The site on this coil containing protein from Bertelyvirus poses a mixed chemical problem. It is a largely helical surface where leucines and a proline lie among charged and polar side chains, so a binder has to cover greasy patches while satisfying the polar groups beside them. The binder here is a nanobody. All structures and outcomes below come from computation, and none was measured in an experiment.

Target: MELHELREEVESGRRMLSSEAVDHLREIGEPYVKLQKELAQVGGPYLSTGYEFPMDVQGYEESHHKGEATVYVWGSWTRRGCTDKESCHLPSAYVYGTLSEQANILSGIRQQIANLQGAKAAAAEKAQHAEYLRLKQIYEPGNG

Starting nanobody: EVQLVESGGGLVQAGGSLRLSCVASGITISNGFLAWYRQPPGNERDWVATIHGSRTLYADSVKGRFTVSRDNAKNTLYLQMNSLEPEDTATYYCWDVVNNIWGQGTLVTVSS

Folding the sequences together gives this model.
């Protein structure tokens, strides 16, 4: 699907759905939402929308979320016989980006996850060392 | 356990062709952002190609000579390399961007 076709379909999505646009939004949206969920799990910024791409897409439209232009996608998600409402905001820069721009955005999120994981590991190591020093002071007082 | 395993490398004369394979296990690659990278001897890893869905992107140095493709039934990513040049000599890696998983690489040597 060409970029201008996708933009036209998203603009019209409130009134009628295009199966091609739904498939495209799912194809790019699922990996994005997965990474944002992983980012939140390691202490990154929390997104106020759901962490699942809708299984049954009922609409999409251009929107704004937290000061950024987005494509808002909503629908339902069924698991274990229960159906819930699901929605997500995909940044417009991601949705309308080239493959290279999309890959760069995803790589950036992966780097943020790695940075937070590294910071968490460093904090744990510092806490372990502080406990070692505390125990050393208890068992070796006046040794220096 | 999640793994990517490259194969198909070897020695080939300039102008020749090879097809590399990257077999995934523990993950499904059908909707992945997947890339090929290469590391020439003594150099840093360079980007070669990216694929997501039906979309592909290639480095200028390989455009027109290399083709990336995917077989979802075999959970395998391919790199078809044609018109090989000595400068294509490198260890070739596949990478899953979303899962951050690298293969161990397969060596390609192009002799003049």
């Amino acid at each position: 699907m060409e970029l201008h076709e996708l933009r036209e379909e998203v603009e019209s999505g409130r009134r009628m759905l295009s199966s091609e646009a739904v498939d495209h939004l799912r194809e790019i949206g699922e990996p994005y939402v997965k990474l944002q969920k992983e980012l939140a799990q390691v202490g990154g910024p929390y997104l106020s929308t759901g962490y699942e791409f809708p299984m049954d897409v009922q609409g999409y439209e251009e929107s704004h979320h937290k000061g950024e232009a987005t494509v808002y996608v909503w629908g339902s998600w069924t698991r274990r016989g229960c159906t819930d409402k699901e929605s997500c905001h995909l940044p417009s820069a991601y949705v309308y980006g080239t493959l290279s721009e999309q890959a760069n955005i995803l790589s950036g999120i992966r780097q943020q996850i790695a940075n937070l994981q590294g910071a968490k590991a460093a904090a744990a190591e510092k806490a372990q060392h502080a406990e070692y020093l505390r125990l050393k002071q208890i068992y070796e007082p006046g040794n220096g | 356990e999640v793994q990517l395993v490259e194969s198909g490398g070897g020695l080939v004369q300039a102008g020749g062709s090879l097809r590399l394979s990257c077999v995934a296990s523990g993950i499904t690659i059908s909707n992945g952002f997947l890339a090929w990278y290469r590391q020439p001897p003594g150099n840093e890893r360079d980007w070669v190609a990216t694929i997501h869905g039906s979309r592909t992107l290639y480095a200028d140095s390989v455009k027109g000579r290399f083709t990336v493709s995917r077989d979802n039934a075999k959970n395998t990513l391919y790199l078809q390399m044609n018109s090989l040049e000595p400068e294509d000599t490198a260890t070739y890696y596949c990478w899953d961007v979303v899962n951050n998983i690298w293969g161990q690489g397969t060596l390609v040597t192009v002799s003049s």

Numbering runs sequentially along each chain, without an antibody scheme. At the start, the nanobody's CDR1 meets target E27 and a patch including P31, L99 and L106. CDR2 lies against E27, I28, L99, S100 and Q102, while CDR3 reaches K34, L35 and R110. Every substitution is in the nanobody, and each mutant is compared with the reference, the best design so far.

The first mutant combines T56K in CDR2 with V97I in CDR3. T56 only grazes target L99, and V97 sits loosely by L106, S107 and R110. Predicted binding is improved, and this becomes the reference. K56 remains peripheral, whereas I97 packs against L106 and hydrogen-bonds to R110 through its backbone. The extra methyl group plausibly fills a gap, though neither substitution is tested alone.

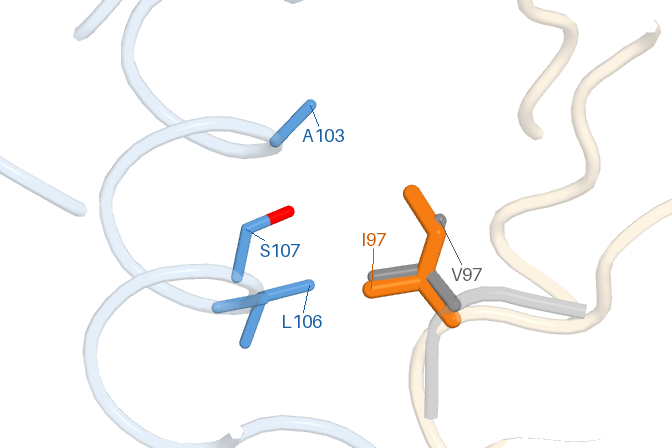
V97I near target A103, L106 and S107, with the old side chain gray, the new one orange and target residues blue. Here and below, any dashes link polar atoms that lie close in one sampled model; the discussion ignores those that don't recur across predictions.

Next come T50W, at a CDR2 threonine resting on target L99, and I97E, at the isoleucine against L106. The mutant ranks far lower, with no reliable pose. A carboxylate beside leucine would be costly to desolvate, and tryptophan may be too bulky, so either could be responsible.

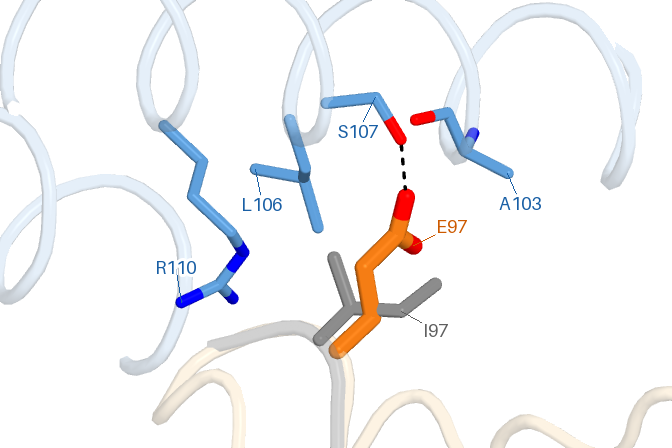
I97E beside target A103, L106, S107 and R110.

F33Y and V98M alter the CDR1 ring lying on target P31, L99, Q102 and L106, and the CDR3 valine touching P31 and K34. The pair is computed to be strongly unfavorable, and no trustworthy complex emerges. The added hydroxyl may lack a partner, or methionine may fit poorly.

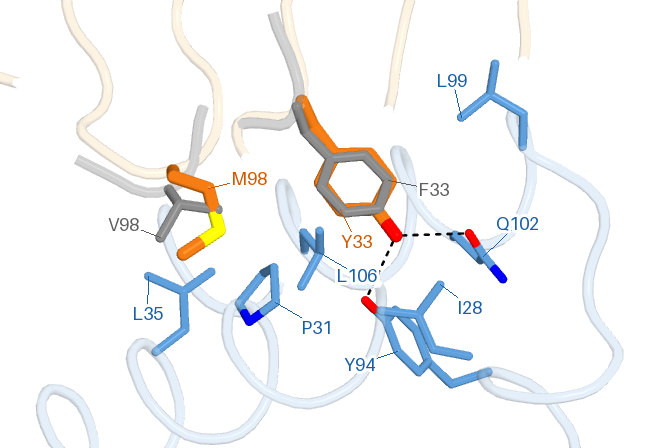
F33Y and V98M with target P31, L35, L99 and L106.

F33G removes that same ring, while N99G removes a side chain that brushes target K34 and R110. Predicted binding is sharply reduced, leaving the pose uncertain. Losing the ring's hydrophobic surface seems the likelier cause, although glycines can also loosen loops.

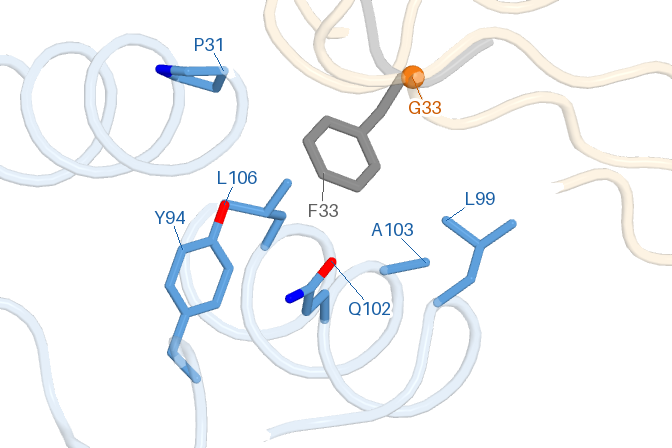
F33G laid onto the reference pose, near target P31, L99 and L106.

T50Y, on its own, replaces the threonine on target L99. Predicted binding is essentially unchanged, so the reference stays. Tyrosine keeps the L99 contact and reaches A103. There is evidently room for a ring here, but the added contact brings no clear benefit in this background.

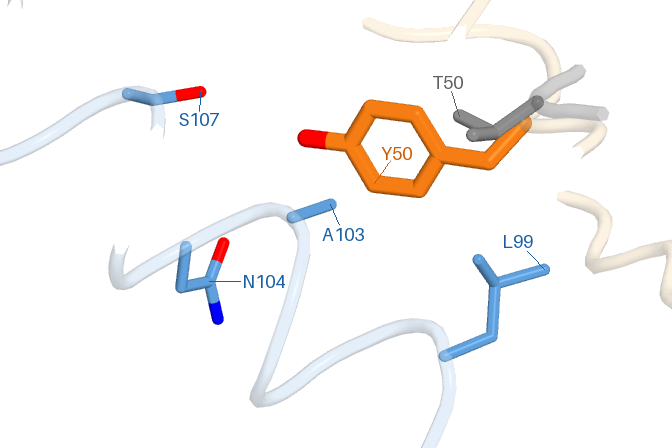
T50Y among target L99, A103, N104 and S107.

L57D changes a CDR2 leucine that leans on target S100. The modelled interaction gets stronger, and D57 is carried forward. Aspartate hydrogen-bonds to S100, probably suiting a serine better than leucine does. Elsewhere, nanobody W95 settles against S107, while N31 loses its packing on E27 and F33 its packing on Q102.

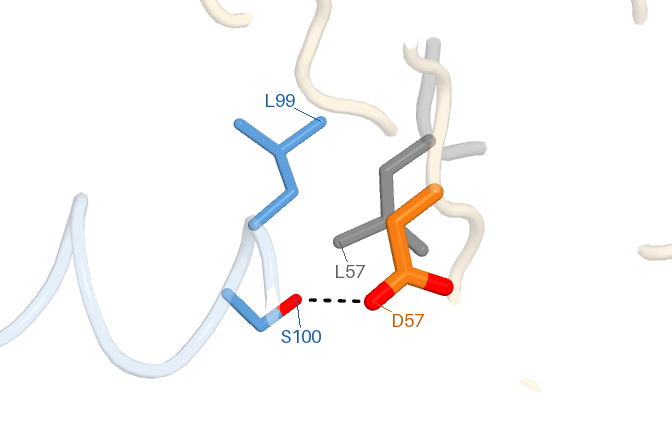
L57D next to target L99 and S100.

R55I is paired with N100Y. In CDR2, R55 lies along target L99 and hydrogen-bonds to Q102; in CDR3, N100 rests against R110. This mutant is expected to be a much weaker binder and cannot be placed with confidence. Isoleucine cannot replace arginine's hydrogen bond, but the tyrosine could also contribute.

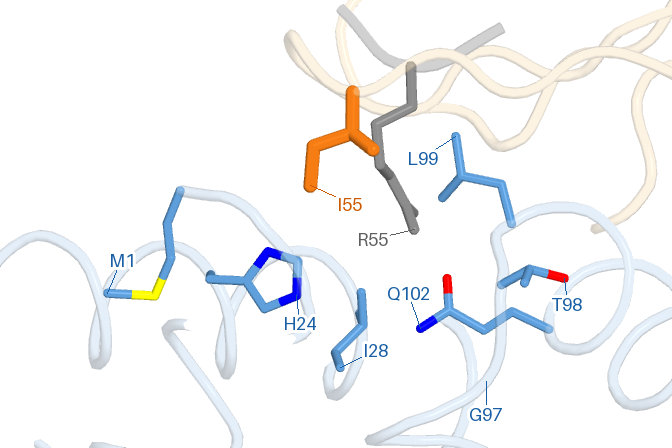
R55I near target I28, T98, L99 and Q102.

F33L and R55L put leucines in place of the ring on target P31, L99 and L106 and the arginine bonded to Q102. The result ranks far below the reference, without a dependable pose. Hydrophobicity alone seems insufficient, since leucine offers neither a flat face nor a side-chain hydrogen bond donor.

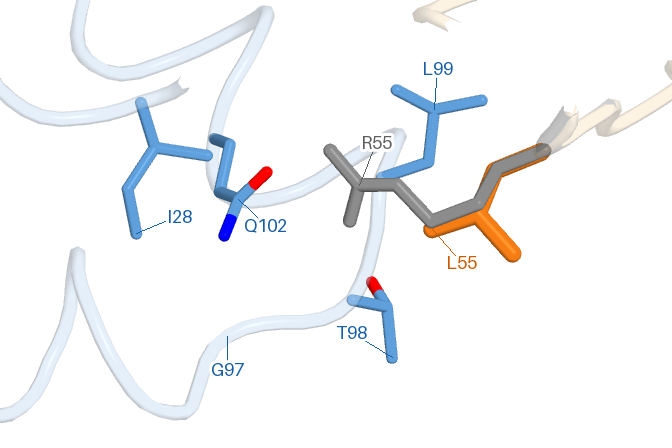
R55L laid onto the reference pose, near target L99 and Q102.

H52F, K56R and D57P all fall in CDR2, where H52 touches target E27, K56 skims L99 and D57 bonds to S100. The combination is computed to be highly unfavorable. The pose shifts: F52 lies on I28, P31 and L99, R56 has no lasting contact, and P57 meets L99 but cannot make the S100 bond. Nanobody F33 leaves P31, suggesting that the new packing displaces better interactions.

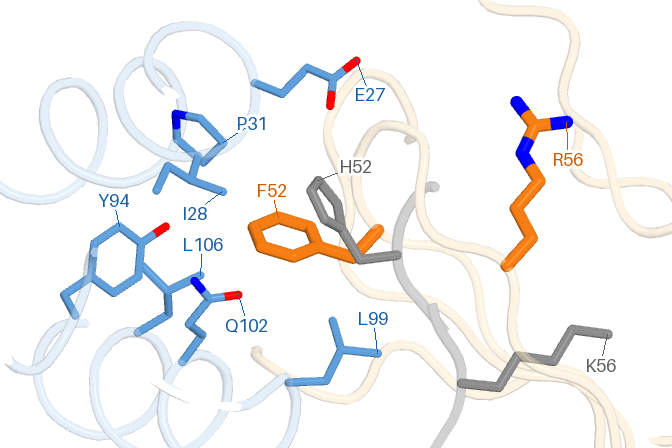
H52F and K56R with target E27, I28, P31 and L99.

N31D changes a CDR1 residue now only just reaching target E27, and D57E lengthens the acid bonded to S100. Predicted binding is reduced. E57 keeps that bond, packs on L99 and adds bonds to the backbone of L99 and S100, while D31 has no stable contact. Repulsion between D31 and E27 could outweigh those gains, or the longer glutamate may be strained.

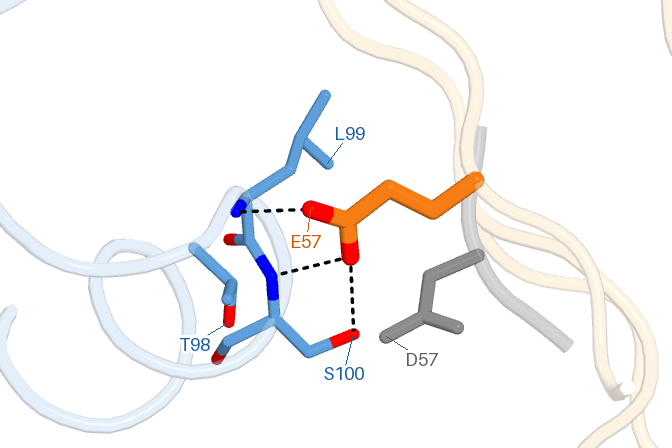
D57E alongside target T98, L99 and S100.

F33D comes with I51L, replacing the ring over target P31, L99 and L106 and a CDR2 isoleucine that hardly reaches L99. The modelled interaction gets far weaker, and no convincing pose is found. A charge on that nonpolar patch is the obvious suspect, though I51L could disturb the loop's support.

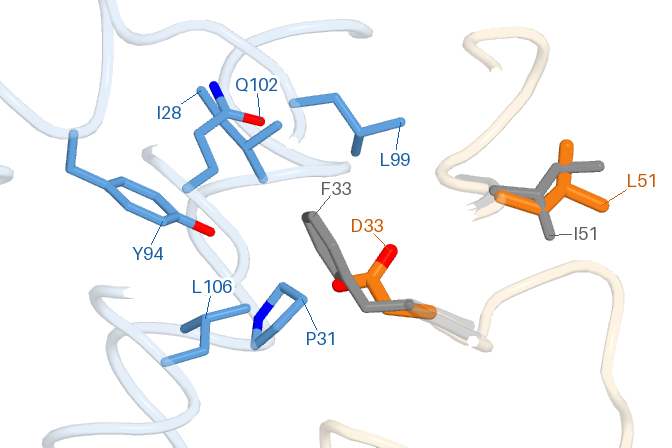
F33D and I51L laid onto the reference pose, near target P31, L99 and L106.

Another mutant joins F33I, on the same patch, to N100H, at the asparagine against target R110. It ranks much lower, again with an unresolved pose. Branched isoleucine may not cover the patch as phenylalanine does, although histidine's share is unknown.

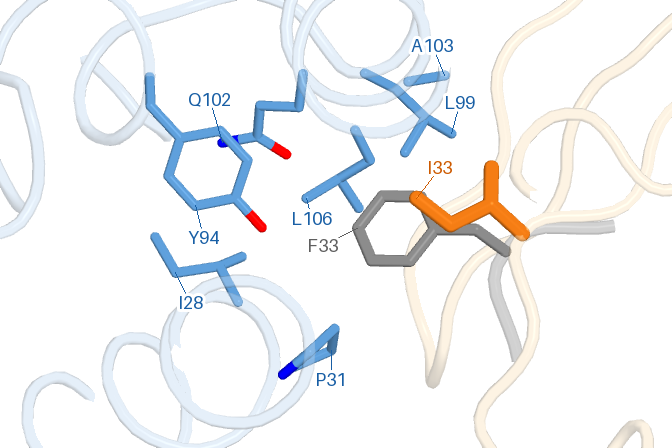
F33I facing target P31, L99, Q102 and L106.

R55A and I97V both shorten side chains: R55 contacts target L99 and Q102, and I97 now sits on A103, L106 and S107. A far weaker binder is expected. A55 loses the Q102 bond and scarcely reaches L99, while V97 keeps A103 and S107 but loses L106. Both losses could matter, and extra packing by nanobody F33 and H52 does not compensate.

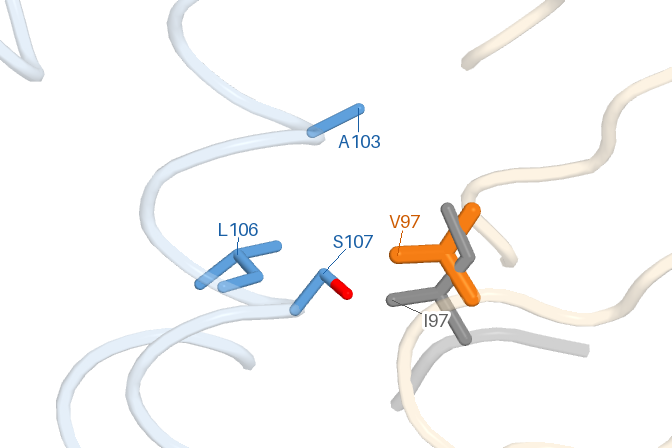
I97V against target A103, L106 and S107.

T50Y returns with V98W and N99E. T50 touches target L99, V98 now packs on P31 and L35 with a backbone bond to R110, and N99 grazes K34 and R110. This mutant ranks lower. Y50 spreads over L99, S100 and A103, W98 adds L106, and E99 forms no salt bridge with its basic neighbors. Nanobody F33 loses P31, perhaps crowded by the tryptophan.

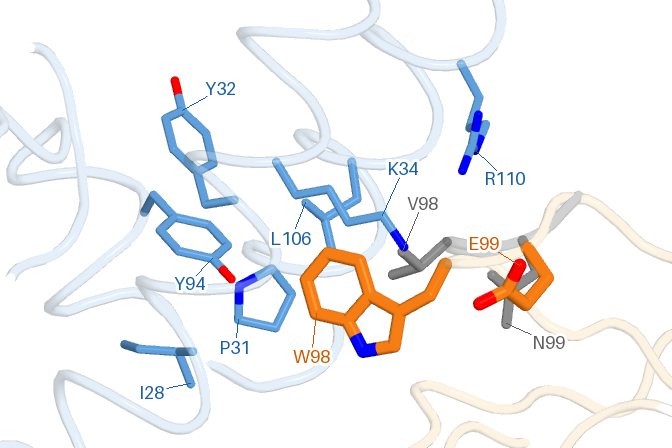
V98W and N99E near target P31, K34, L106 and R110.

G53R adds a long, basic side chain at a CDR2 position with no persistent target contact. Predicted binding stays about the same, and the substitution is not kept. R53 forms a salt bridge with target E27, and nanobody N99 bonds to K34. Desolvation and lost flexibility may cancel what the ion pair offers.

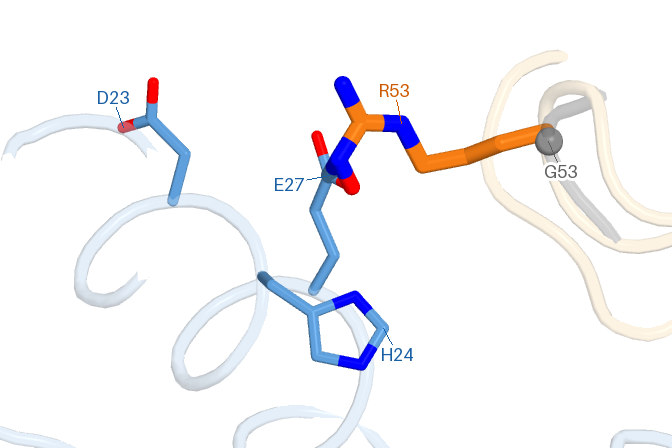
G53R near target D23, H24 and E27.

H52F is then tested alone, replacing the histidine against target E27. Predicted binding is greatly reduced. F52 touches E27, I28, P31 and L99, yet nanobody F33 loses P31, D57 loses its S100 bond, and W95 leaves S107. The larger nonpolar ring appears to upset the surrounding fit, and it could account for much of the earlier CDR2 triple mutant's decline.

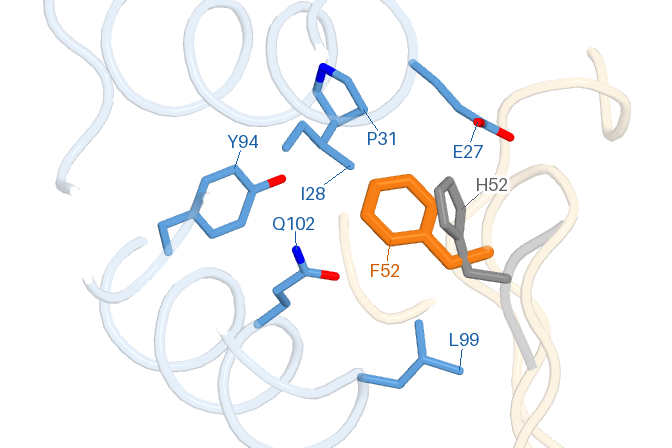
H52F among target E27, I28, P31 and L99.

In CDR3, W95F, V98A and N99V alter the tryptophan on target S107, the valine on P31 and L35, and the asparagine near K34 and R110. Together they are computed to be very unfavorable. F95 loses contact, A98 retains only its backbone bond to R110, and V99 merely brushes R110. Thinner packing across the loop is a likely explanation.

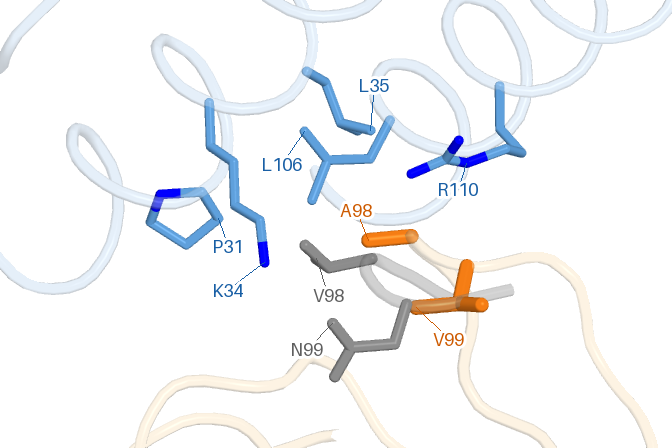
V98A and N99V with target P31, K34, L35 and R110.

T28D and N31H in CDR1 are combined with T50Y. T28 has no regular target contact, N31 lightly touches E27, and T50 rests on L99. The mutant ranks higher and becomes the reference. D28 stays off the target, while H31 packs on E27 and hydrogen-bonds to it. Y50 covers L99, S100 and A103 and bonds to N104, and nanobody F33 extends to Q102 and A103. Since T50Y alone was neutral in an earlier background, the gain may come from H31 or from the combination.

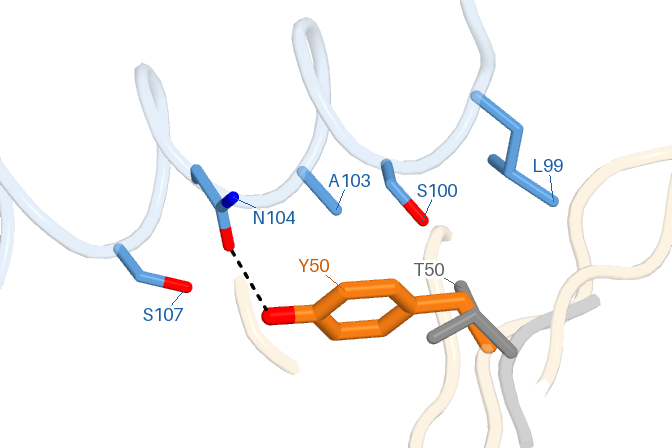
T50Y with target L99, S100, A103, N104 and S107.

That mutant is the best overall, carrying T28D, N31H, T50Y, T56K, L57D and V97I. It ranks far above the start, and its interface is predicted with confidence.

Final nanobody: EVQLVESGGGLVQAGGSLRLSCVASGIDISHGFLAWYRQPPGNERDWVAYIHGSRKDYADSVKGRFTVSRDNAKNTLYLQMNSLEPEDTATYYCWDIVNNIWGQGTLVTVSS

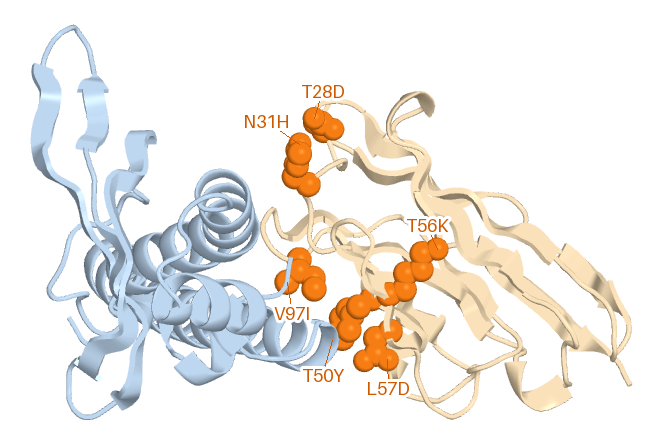
The final complex, with the target pale blue, the nanobody pale orange and side chains that differ from the start as orange spheres.

For this target, the predictions favor a closely fitted hydrophobic center with polar partners around it. Nanobody F33 covers target P31, L99 and L106, flanked by medium-sized aliphatic residues: I97 on A103 and L106, and V98 on P31 and L35. Both also hold R110 through backbone bonds, and W95 covers S107. Around this center, the predictions favor an aspartate at 57 for target S100, the only gain traced to a single substitution, along with arginine at 55 for Q102 and histidines at 31 and 52 beside E27. Tyrosine fits at 50, where it can reach N104.

The clearest thing to avoid is phenylalanine at 52. Replacing F33 or R55, resizing V98, or putting an acid at 31 or 97 also accompanies weaker predicted binding, though always alongside other substitutions. An added contact, even a salt bridge, need not help, and the predictions favor additions that leave the existing packing and hydrogen bonds intact.